The target is a peptide alpha-N-acetyltransferase from Nematocida. The site is a largely hydrophobic helix together with neighbouring strands and loops, and the design addressing it is a 92-residue minibinder. All structures and binding effects here are predictions from computer-modelled interfaces, not measurements.

Target sequence: MTVKDVYYVKECNRRNLPENYHILFLLYMLVMYTDSCFVAENKKGEIIGYSIGKLKDSLEKDETTKTEDISGYILSLAVDKSYRGVGLGKILFSLSLYSLINRLKKQTSVFKVYLNVRETNTAAISMYERVFQFSKESEEKNYYADGESSFLMSRVFNINESE

Starting binder: EAQLRRKLAELFAAVGVSADPKSAWEALRILREKGTSPEEKQRFKEAFERIMRRMLGPDFDVKGLSIHLDADGHTVVDRNGRRRFIPYDPNQ

Structure prediction before any mutation:
């Protein structure tokens, strides 16, 4: 794991953003969506990866019942550079994905899970397509800060047809 | 650093936790071990919104917020589709 790469990005972000803004958002997500977020640690207790899953906010105290979208999102999947290539990303993704499936299936038998991925991240795209059977649904141009486009990827789950 | 610890203390006070975490990861471990009730999550959310309004301005609204995280930043998308990129260090 390389602390220097992490530290360099933090210093740049601090100059252009309120102090520690991003980590507070991450903490919020991990507290609010505990069931579908997972953190990986090394033997020293250092965080080396995480995944964040979330149900769509089309739910509980919604006064309009016309909001039908029963869906979930994998919002983030991150693995420290030093720990890439050993299947940790697959494990973290699986944990969040199956947590979302278990929660969504209580609401309906057919639902979707979505994610965004950089168009240049061919390794992640391959994993999502080959291992997890996700498909590209659309392209969102200039999605990322550096101007890179995103593929919106999704998979439909039907609990009554397959397991 | 000192500002982060003050914000973490404010969040902990909202949920009645009397620890003094030195990092967001330590705070996460404490909160996950304790667990959070629906009432505590509501108080946590309110404290988070207060902090974010101080940092980002009074227009911040968590309710309609869509956040897209990746390894070098995230994009905040409000309910109207307006986007604001916020680069970050995911290992903080």
């Amino acid at each position: 794991m390389t602390v220097k790469d992490v530290y360099y990005v933090k210093e740049c972000n601090r100059r252009n953003l309120p102090e520690n803004y991003h980590i507070l958002f991450l903490l919020y997500m991990l507290v609010m969506y505990t069931d579908s977020c997972f953190v990986a640690e090394n033997k020293k207790g250092e965080i080396i990866g995480y995944s964040i899953g979330k149900l769509k906010d089309s739910l509980e105290k919604d006064e309009t019942t016309k909001t039908e979208d029963i869906s979930g999102y994998i919002l983030s999947l991150a693995v420290d550079k030093s720990y890439r290539g050993v299947g940790l990303g697959k494990i973290l993704f699986s944990l969040s994905l199956y947590s979302l499936i278990n929660r969504l299936k209580k609401q309906t038998s057919v639902f979707k899970v979505y994610l965004n991925v950089r168009e240049t991240n061919t390794a992640a795209i391959s994993m999502y397509e080959r291992v997890f059977q996700f498909s590209k649904e659309s392209e969102e141009k200039n999605y990322y800060a550096d101007g890179e486009s995103s593929f919106l990827m999704s998979r439909v789950f039907n609990i009554n047809e397959s397991e | 650093e000192a500002q982060l610890r003050r914000k973490l203390a404010e969040l902990f006070a909202a949920v009645g936790v009397s620890a003094d975490p030195k990092s967001a990861w330590e705070a996460l471990r404490i909160l996950r071990e304790k667990g959070t009730s629906p009432e505590e999550k509501q108080r946590f959310k309110e404290a988070f919104e207060r902090i974010m309004r101080r940092m980002l301005g009074p227009d911040f609204d968590v309710k309609g917020l869509s956040i897209h995280l990746d390894a070098d930043g995230h994009t905040v998308v409000d309910r109207n589709g307006r986007r604001r990129f916020i680069p970050y260090d995911p290992n903080q």

The binder's three helices gather around the target helix, Y21 to M32, while its strands reach toward target R118 and Y143. Each mutant is made from and compared with the reference, the best design so far. Mutations are always in the binder.

## Q92Y

Q92, the last residue, only grazes target H22. With tyrosine there the design ranks about the same, and the reference stays. The pose shifts and the ring merely brushes target N20, so the added bulk seems to find little to hold.

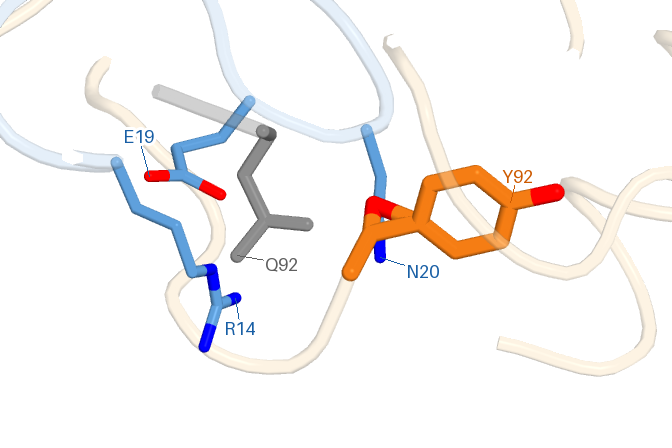
Q92Y near target R14, E19 and N20, with the old side chain gray, the new one orange and target residues blue. Only one of the repeated predictions is pictured each time, with dashes for its possible hydrogen bonds; the text goes by what most predictions agree on, which may be fewer bonds.

## P87Y/P90M

P87, in the third strand, lies at the edge of target H22, and P90, in the tail, rests on target Y50. Computed binding is essentially unchanged, so neither mutation is kept. In a shifted pose, Y87 lies along target I47 to Y50 and hydrogen-bonds to the I47 backbone, while M90 pairs with the backbone of target L77. Contacts lost elsewhere, including binder M52 with target F25, may offset these gains.

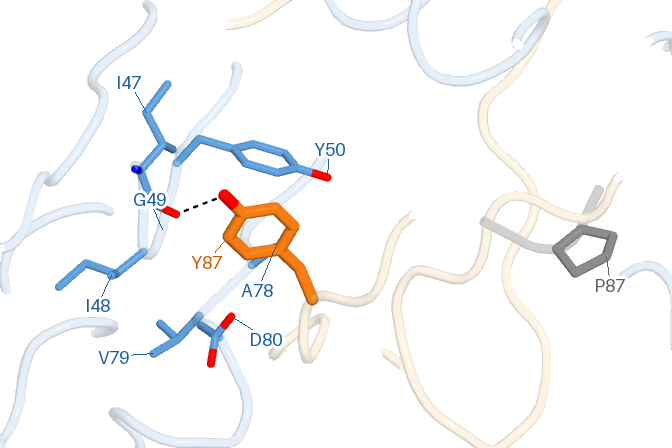
P87Y with target I47, I48, G49, Y50 and D80.

## F48M

F48, in the third helix, sits against target L24, F25 and Y28. The mutant ranks worse and is dropped. It cannot be placed reliably on the target, but a flexible methionine probably fills this partly aromatic patch less well than a flat ring.

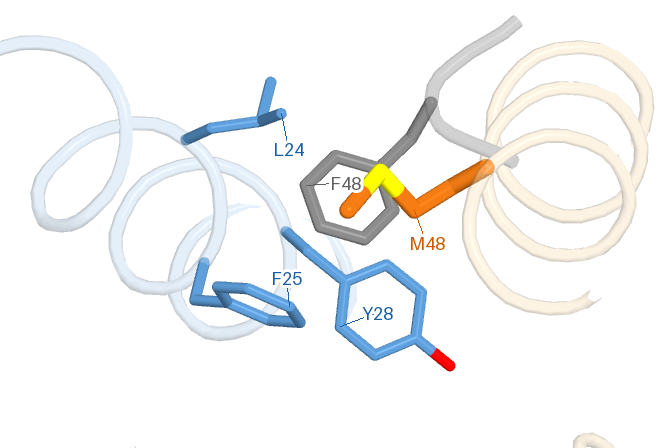
F48M with target L24, F25 and Y28.

## L11G/L56F

L11, in the first helix, lightly contacts target L24 and L27, and L56, in the third, leans on target Y21. The pair is predicted to weaken binding greatly, and no dependable pose emerges. Glycine could destabilize the helix, or phenylalanine could crowd its neighbours; the effects cannot be separated.

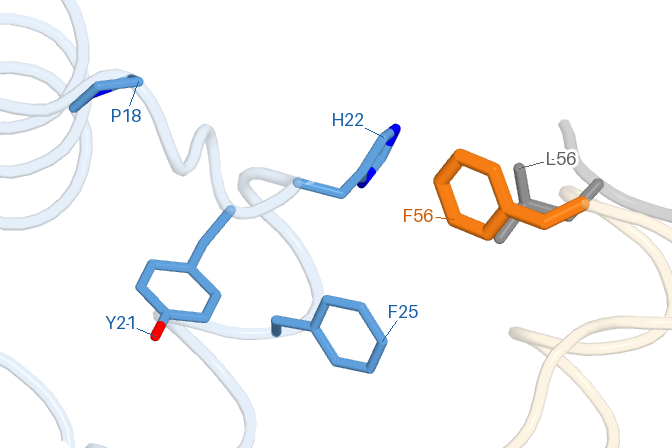
L56F with target P18, Y21, H22 and F25.

## M52Q/D70L

M52, in the third helix, covers target Y21, L24 and F25. D70, in a loop, forms a salt bridge with target R118 and touches Y144. Computed binding goes down, and the binder's placement becomes uncertain. Either mismatch could be responsible: a polar amide on a hydrophobic surface, or a leucine that cannot pair with arginine's charge.

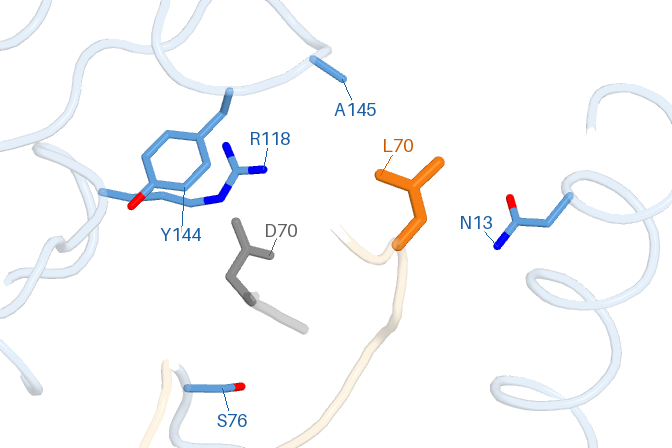
D70L with target R118, Y144 and A145.

## E1S

E1, at the amino terminus, makes only glancing contact with target N20. This mutant ranks better and becomes the reference. Serine has no persistent partner, but the pose shifts: binder L31, L69 and V76 pick up target L27, M29 and F25, respectively, while some other contacts lapse. Removing a negative charge near target E19 may help, though the contacts give no clear explanation.

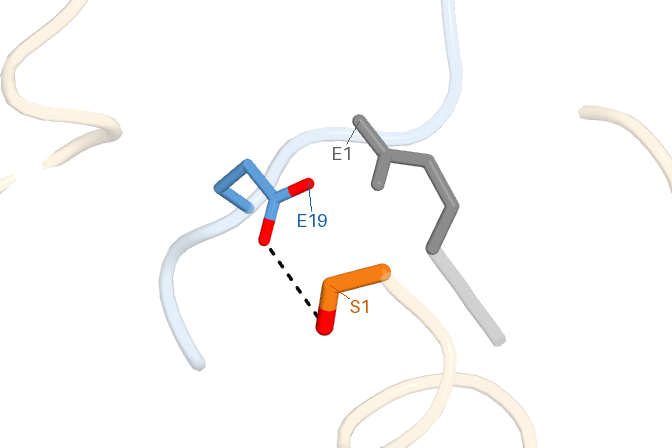
E1S beside target E19.

## W25F/K41M

W25, in the second helix, now lies against target V9 and I47, and K41, in the third, against target V31. The mutant is predicted to bind far more weakly, with no trustworthy pose. Phenylalanine may be too small to span the surface that tryptophan covers, although losing the lysine could also matter.

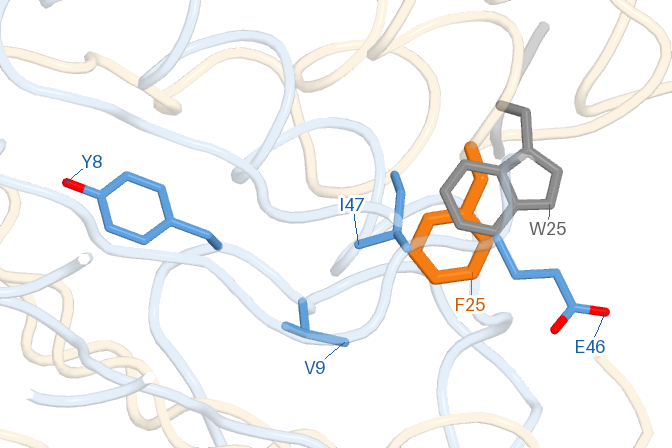
W25F with target Y8, V9, E46 and I47.

## S1Y

S1 has no lasting contact with the target in the reference. Tyrosine here ranks far worse and leaves the binding mode unresolved. Since serine outranks both glutamate and tyrosine, this terminus may need a small side chain. A position without contacts is not necessarily free to vary.

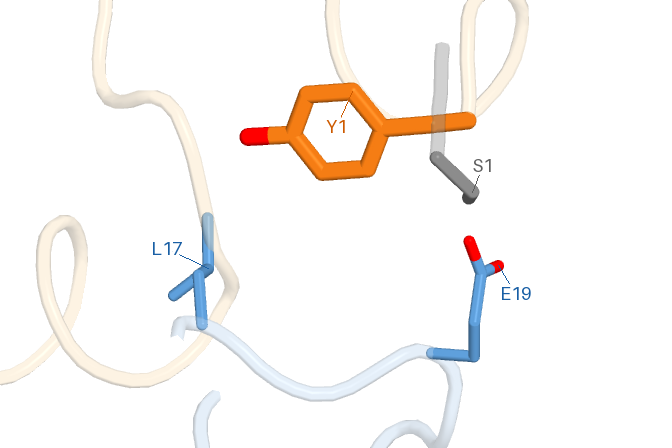
S1Y near target L17 and E19.

## L31W/H68R

L31, in the second helix, meets target L27, while H68, in the first strand, lies against target Y143 and hydrogen-bonds to it. Computed binding falls sharply, and the new contacts are too uncertain to read. Tryptophan may be too bulky between the helices, and the longer arginine may not reproduce histidine's fit.

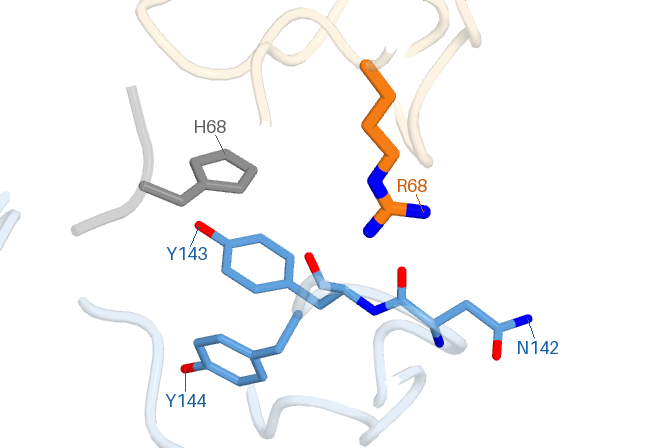
H68R with target N142, Y143 and Y144.

## L28V/H74V

Binder L28, in the second helix, contacts target L27 and L30. H74, in the second strand, touches target H22 and F25 and hydrogen-bonds to the former. The pair is predicted to strengthen binding, and both mutations join E1S in the reference.

The binder settles differently, with V28 keeping the leucine's partners and adding target I47. V74 stays against target H22 and F25 without the hydrogen bond. Compact hydrophobic side chains may let the surfaces fit more closely, but neither mutation can be credited alone.

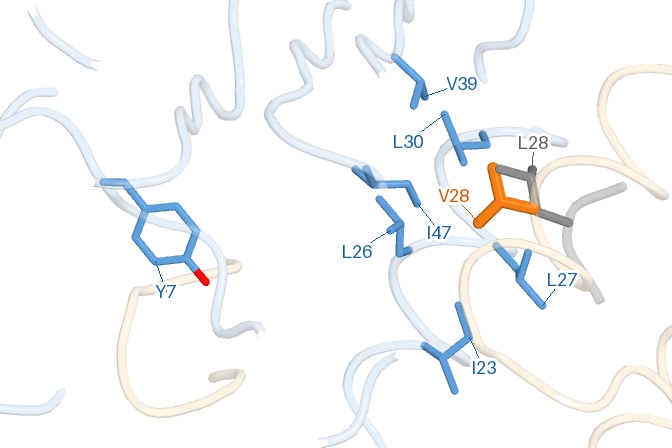
L28V with target I23, L26, L27, L30 and I47.

## L4G/R83L

L4, in the first helix, nestles among target L17, Y21, I23 and L24, whereas R83, in the third strand, just skims target N142 and Y143. The design ranks far worse and has no well-defined pose. Glycine is the likelier cause, since it removes a well-packed side chain and favors helices poorly, but R83L is not tested separately.

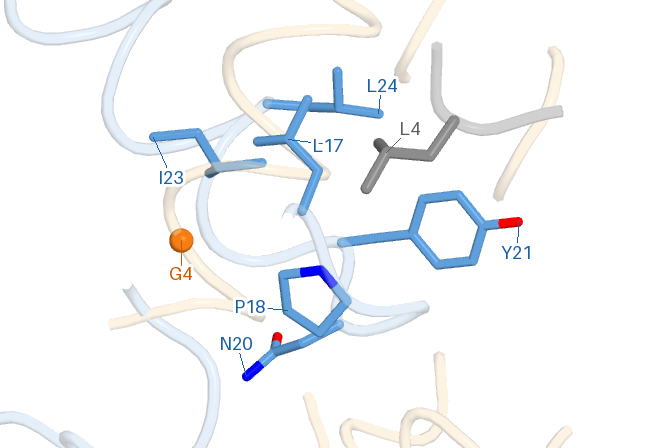
L4G with target L17, Y21, I23 and L24.

## A2K/I67N

A2, in the first helix, has no regular target partner. I67, in the first strand, sits on target F25, Y28 and M29. This mutant is predicted to bind more weakly and is set aside. In the altered pose, N67 leaves that patch for target L75, and K2 still makes no stable contact. The cost probably comes from putting a polar side chain on a hydrophobic face, though the lysine may contribute.

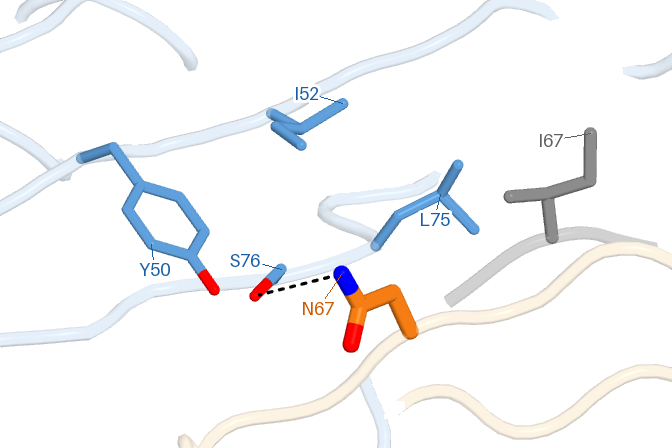
I67N with target Y50, I52, L75 and S76.

## L4V/F44L

L4 occupies the patch around target I23 and L24, and F44, in the third helix, spans target L27, Y28, V31 and M32. Computed binding goes down steeply, with no reliable placement. Both replacements are hydrophobic but smaller, which suggests that size and shape matter at one or both positions.

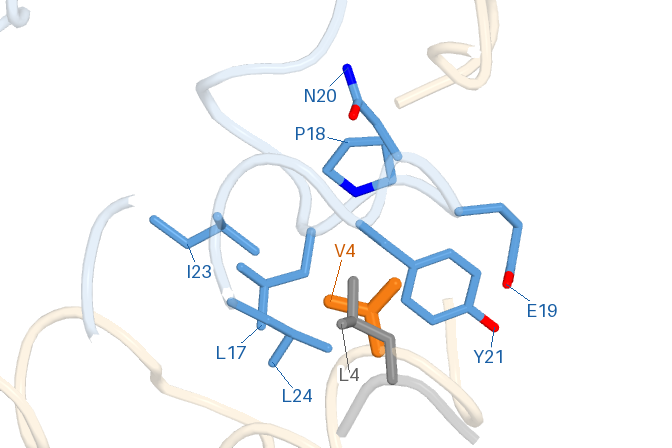
L4V with target L17, Y21, I23 and L24.

## L8K/A24V

L8, in the first helix, contacts target L17 and L24, and binder A24, in the second, faces target I23. The mutant ranks far worse, and its interface cannot be modelled with confidence. Lysine may bring a charge into a hydrophobic seam, and valine may not fit where alanine does.

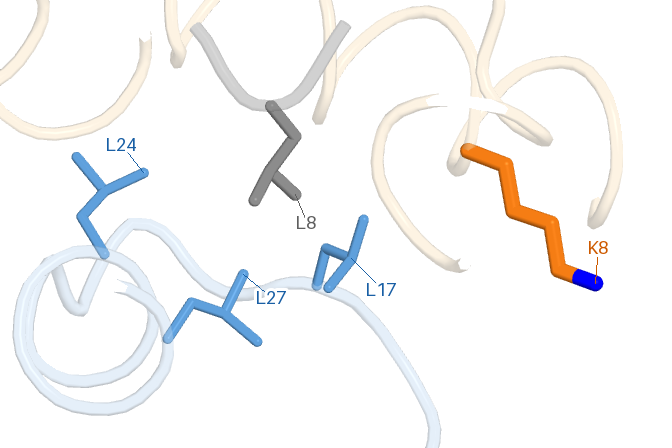
L8K with target L17, L24 and L27.

## T36L/A71V

Both positions are in binder loops: T36 brushes target V31 and T34, and A71 rests against target Y7. The mutant is predicted to bind more tightly and becomes the reference.

L36 makes a firmer contact with target V31, while V71 only grazes target R118. As the pose adjusts, binder W25 gains target L26 and L30, and R32 gains a hydrogen bond to the target L30 backbone, although binder V28 loses target I47. Extending the hydrophobic cover with L36 is a plausible reason, but V71 may share in the effect.

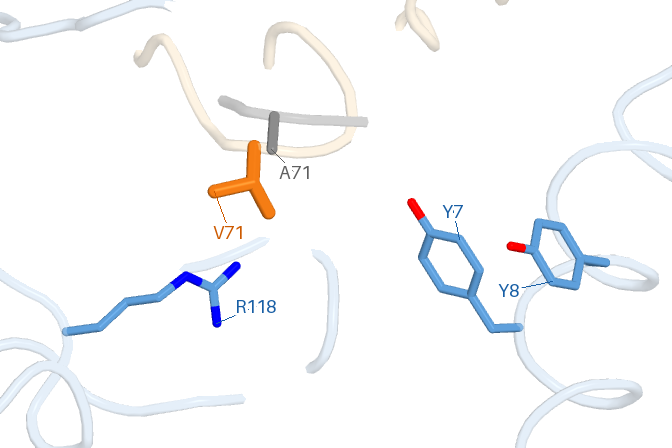
A71V with target Y7, Y8 and R118.

## S1T/R32F

S1 now touches target E19. R32, in the second helix, lies along target L30 and T34 and hydrogen-bonds to the backbone of target L30 and C37. Together these mutations are predicted to weaken binding greatly.

T1 retains the E19 contact and F32 retains the arginine's packing, but the hydrogen bonds are gone, and in the shifted pose binder L4 loses target I23. A phenyl ring has no donors for backbone carbonyls, which is the likely problem, though position 1 has already proved sensitive.

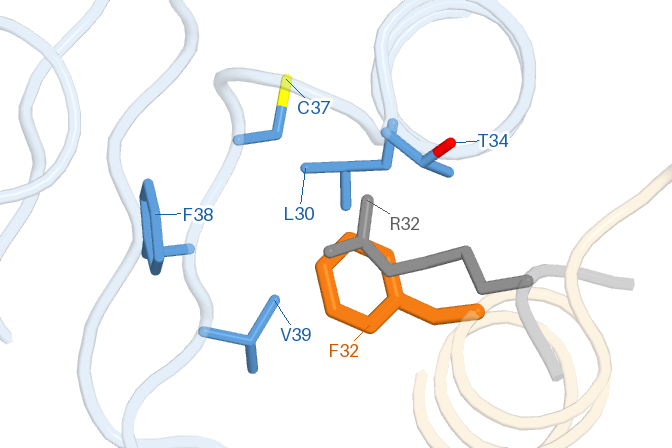
R32F with target L30, T34 and C37.

## L8K/R32P

In this reference L8 is only marginally in touch with target L24 and L27, while R32 holds the backbone of target L30 and C37. The mutant ranks far worse and yields no convincing pose. Proline cannot make arginine's hydrogen bonds and may distort the helix. Still, L8K also appears in an earlier poorly ranked pair, so either mutation could be responsible.

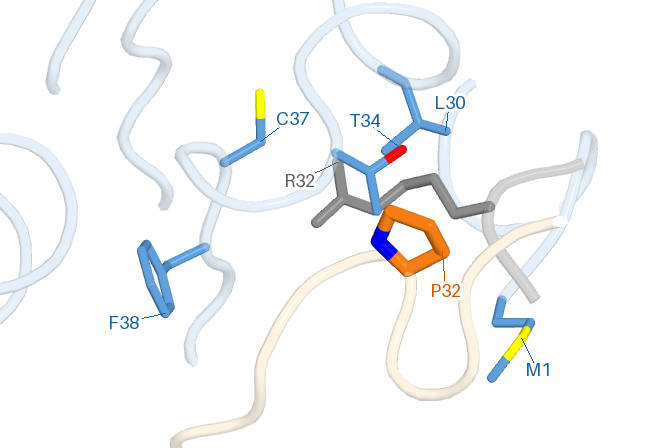
R32P with target L30, T34, C37 and F38.

## The final design and what the target wants

The best design carries E1S/L28V/T36L/A71V/H74V. It ranks far better than the start, and its interface is predicted with confidence.

Final binder: SAQLRRKLAELFAAVGVSADPKSAWEAVRILREKGLSPEEKQRFKEAFERIMRRMLGPDFDVKGLSIHLDVDGVTVVDRNGRRRFIPYDPNQ

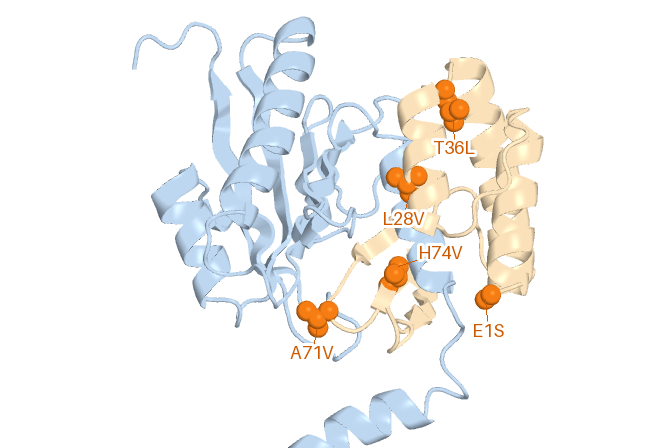
The whole final complex, with the target pale blue, the binder pale orange and side chains that differ from the start as orange spheres.

The predictions favor a binder that wraps the target helix in closely fitted hydrophobic side chains. Binder F44 and F48 lay aromatic rings along target L24 to M32, L4 covers target I23 and L24, and W25 reaches target L26, L30 and I47. Binder M52, I67 and V74 surround target F25. The preference for phenylalanine over methionine at 48 is tested alone; the others are inferred from paired mutations. Better-ranked designs also have a small serine at 1 and compact valines at 28 and 74, and the best adds leucine at 36 together with valine at 71.

Around this core, the modelled interface uses specific polar partners: binder R32 donates hydrogen bonds to the target backbone, D70 pairs with target R118, and R29, never varied here, pairs with target E41.

The predictions argue against putting polar or charged residues into the hydrophobic face, shrinking its main anchors, placing glycine or proline in the helices, adding bulk at the amino terminus, or giving up the arginine at 32. Extra contacts from the carboxy-terminal tail bring no clear computed gain.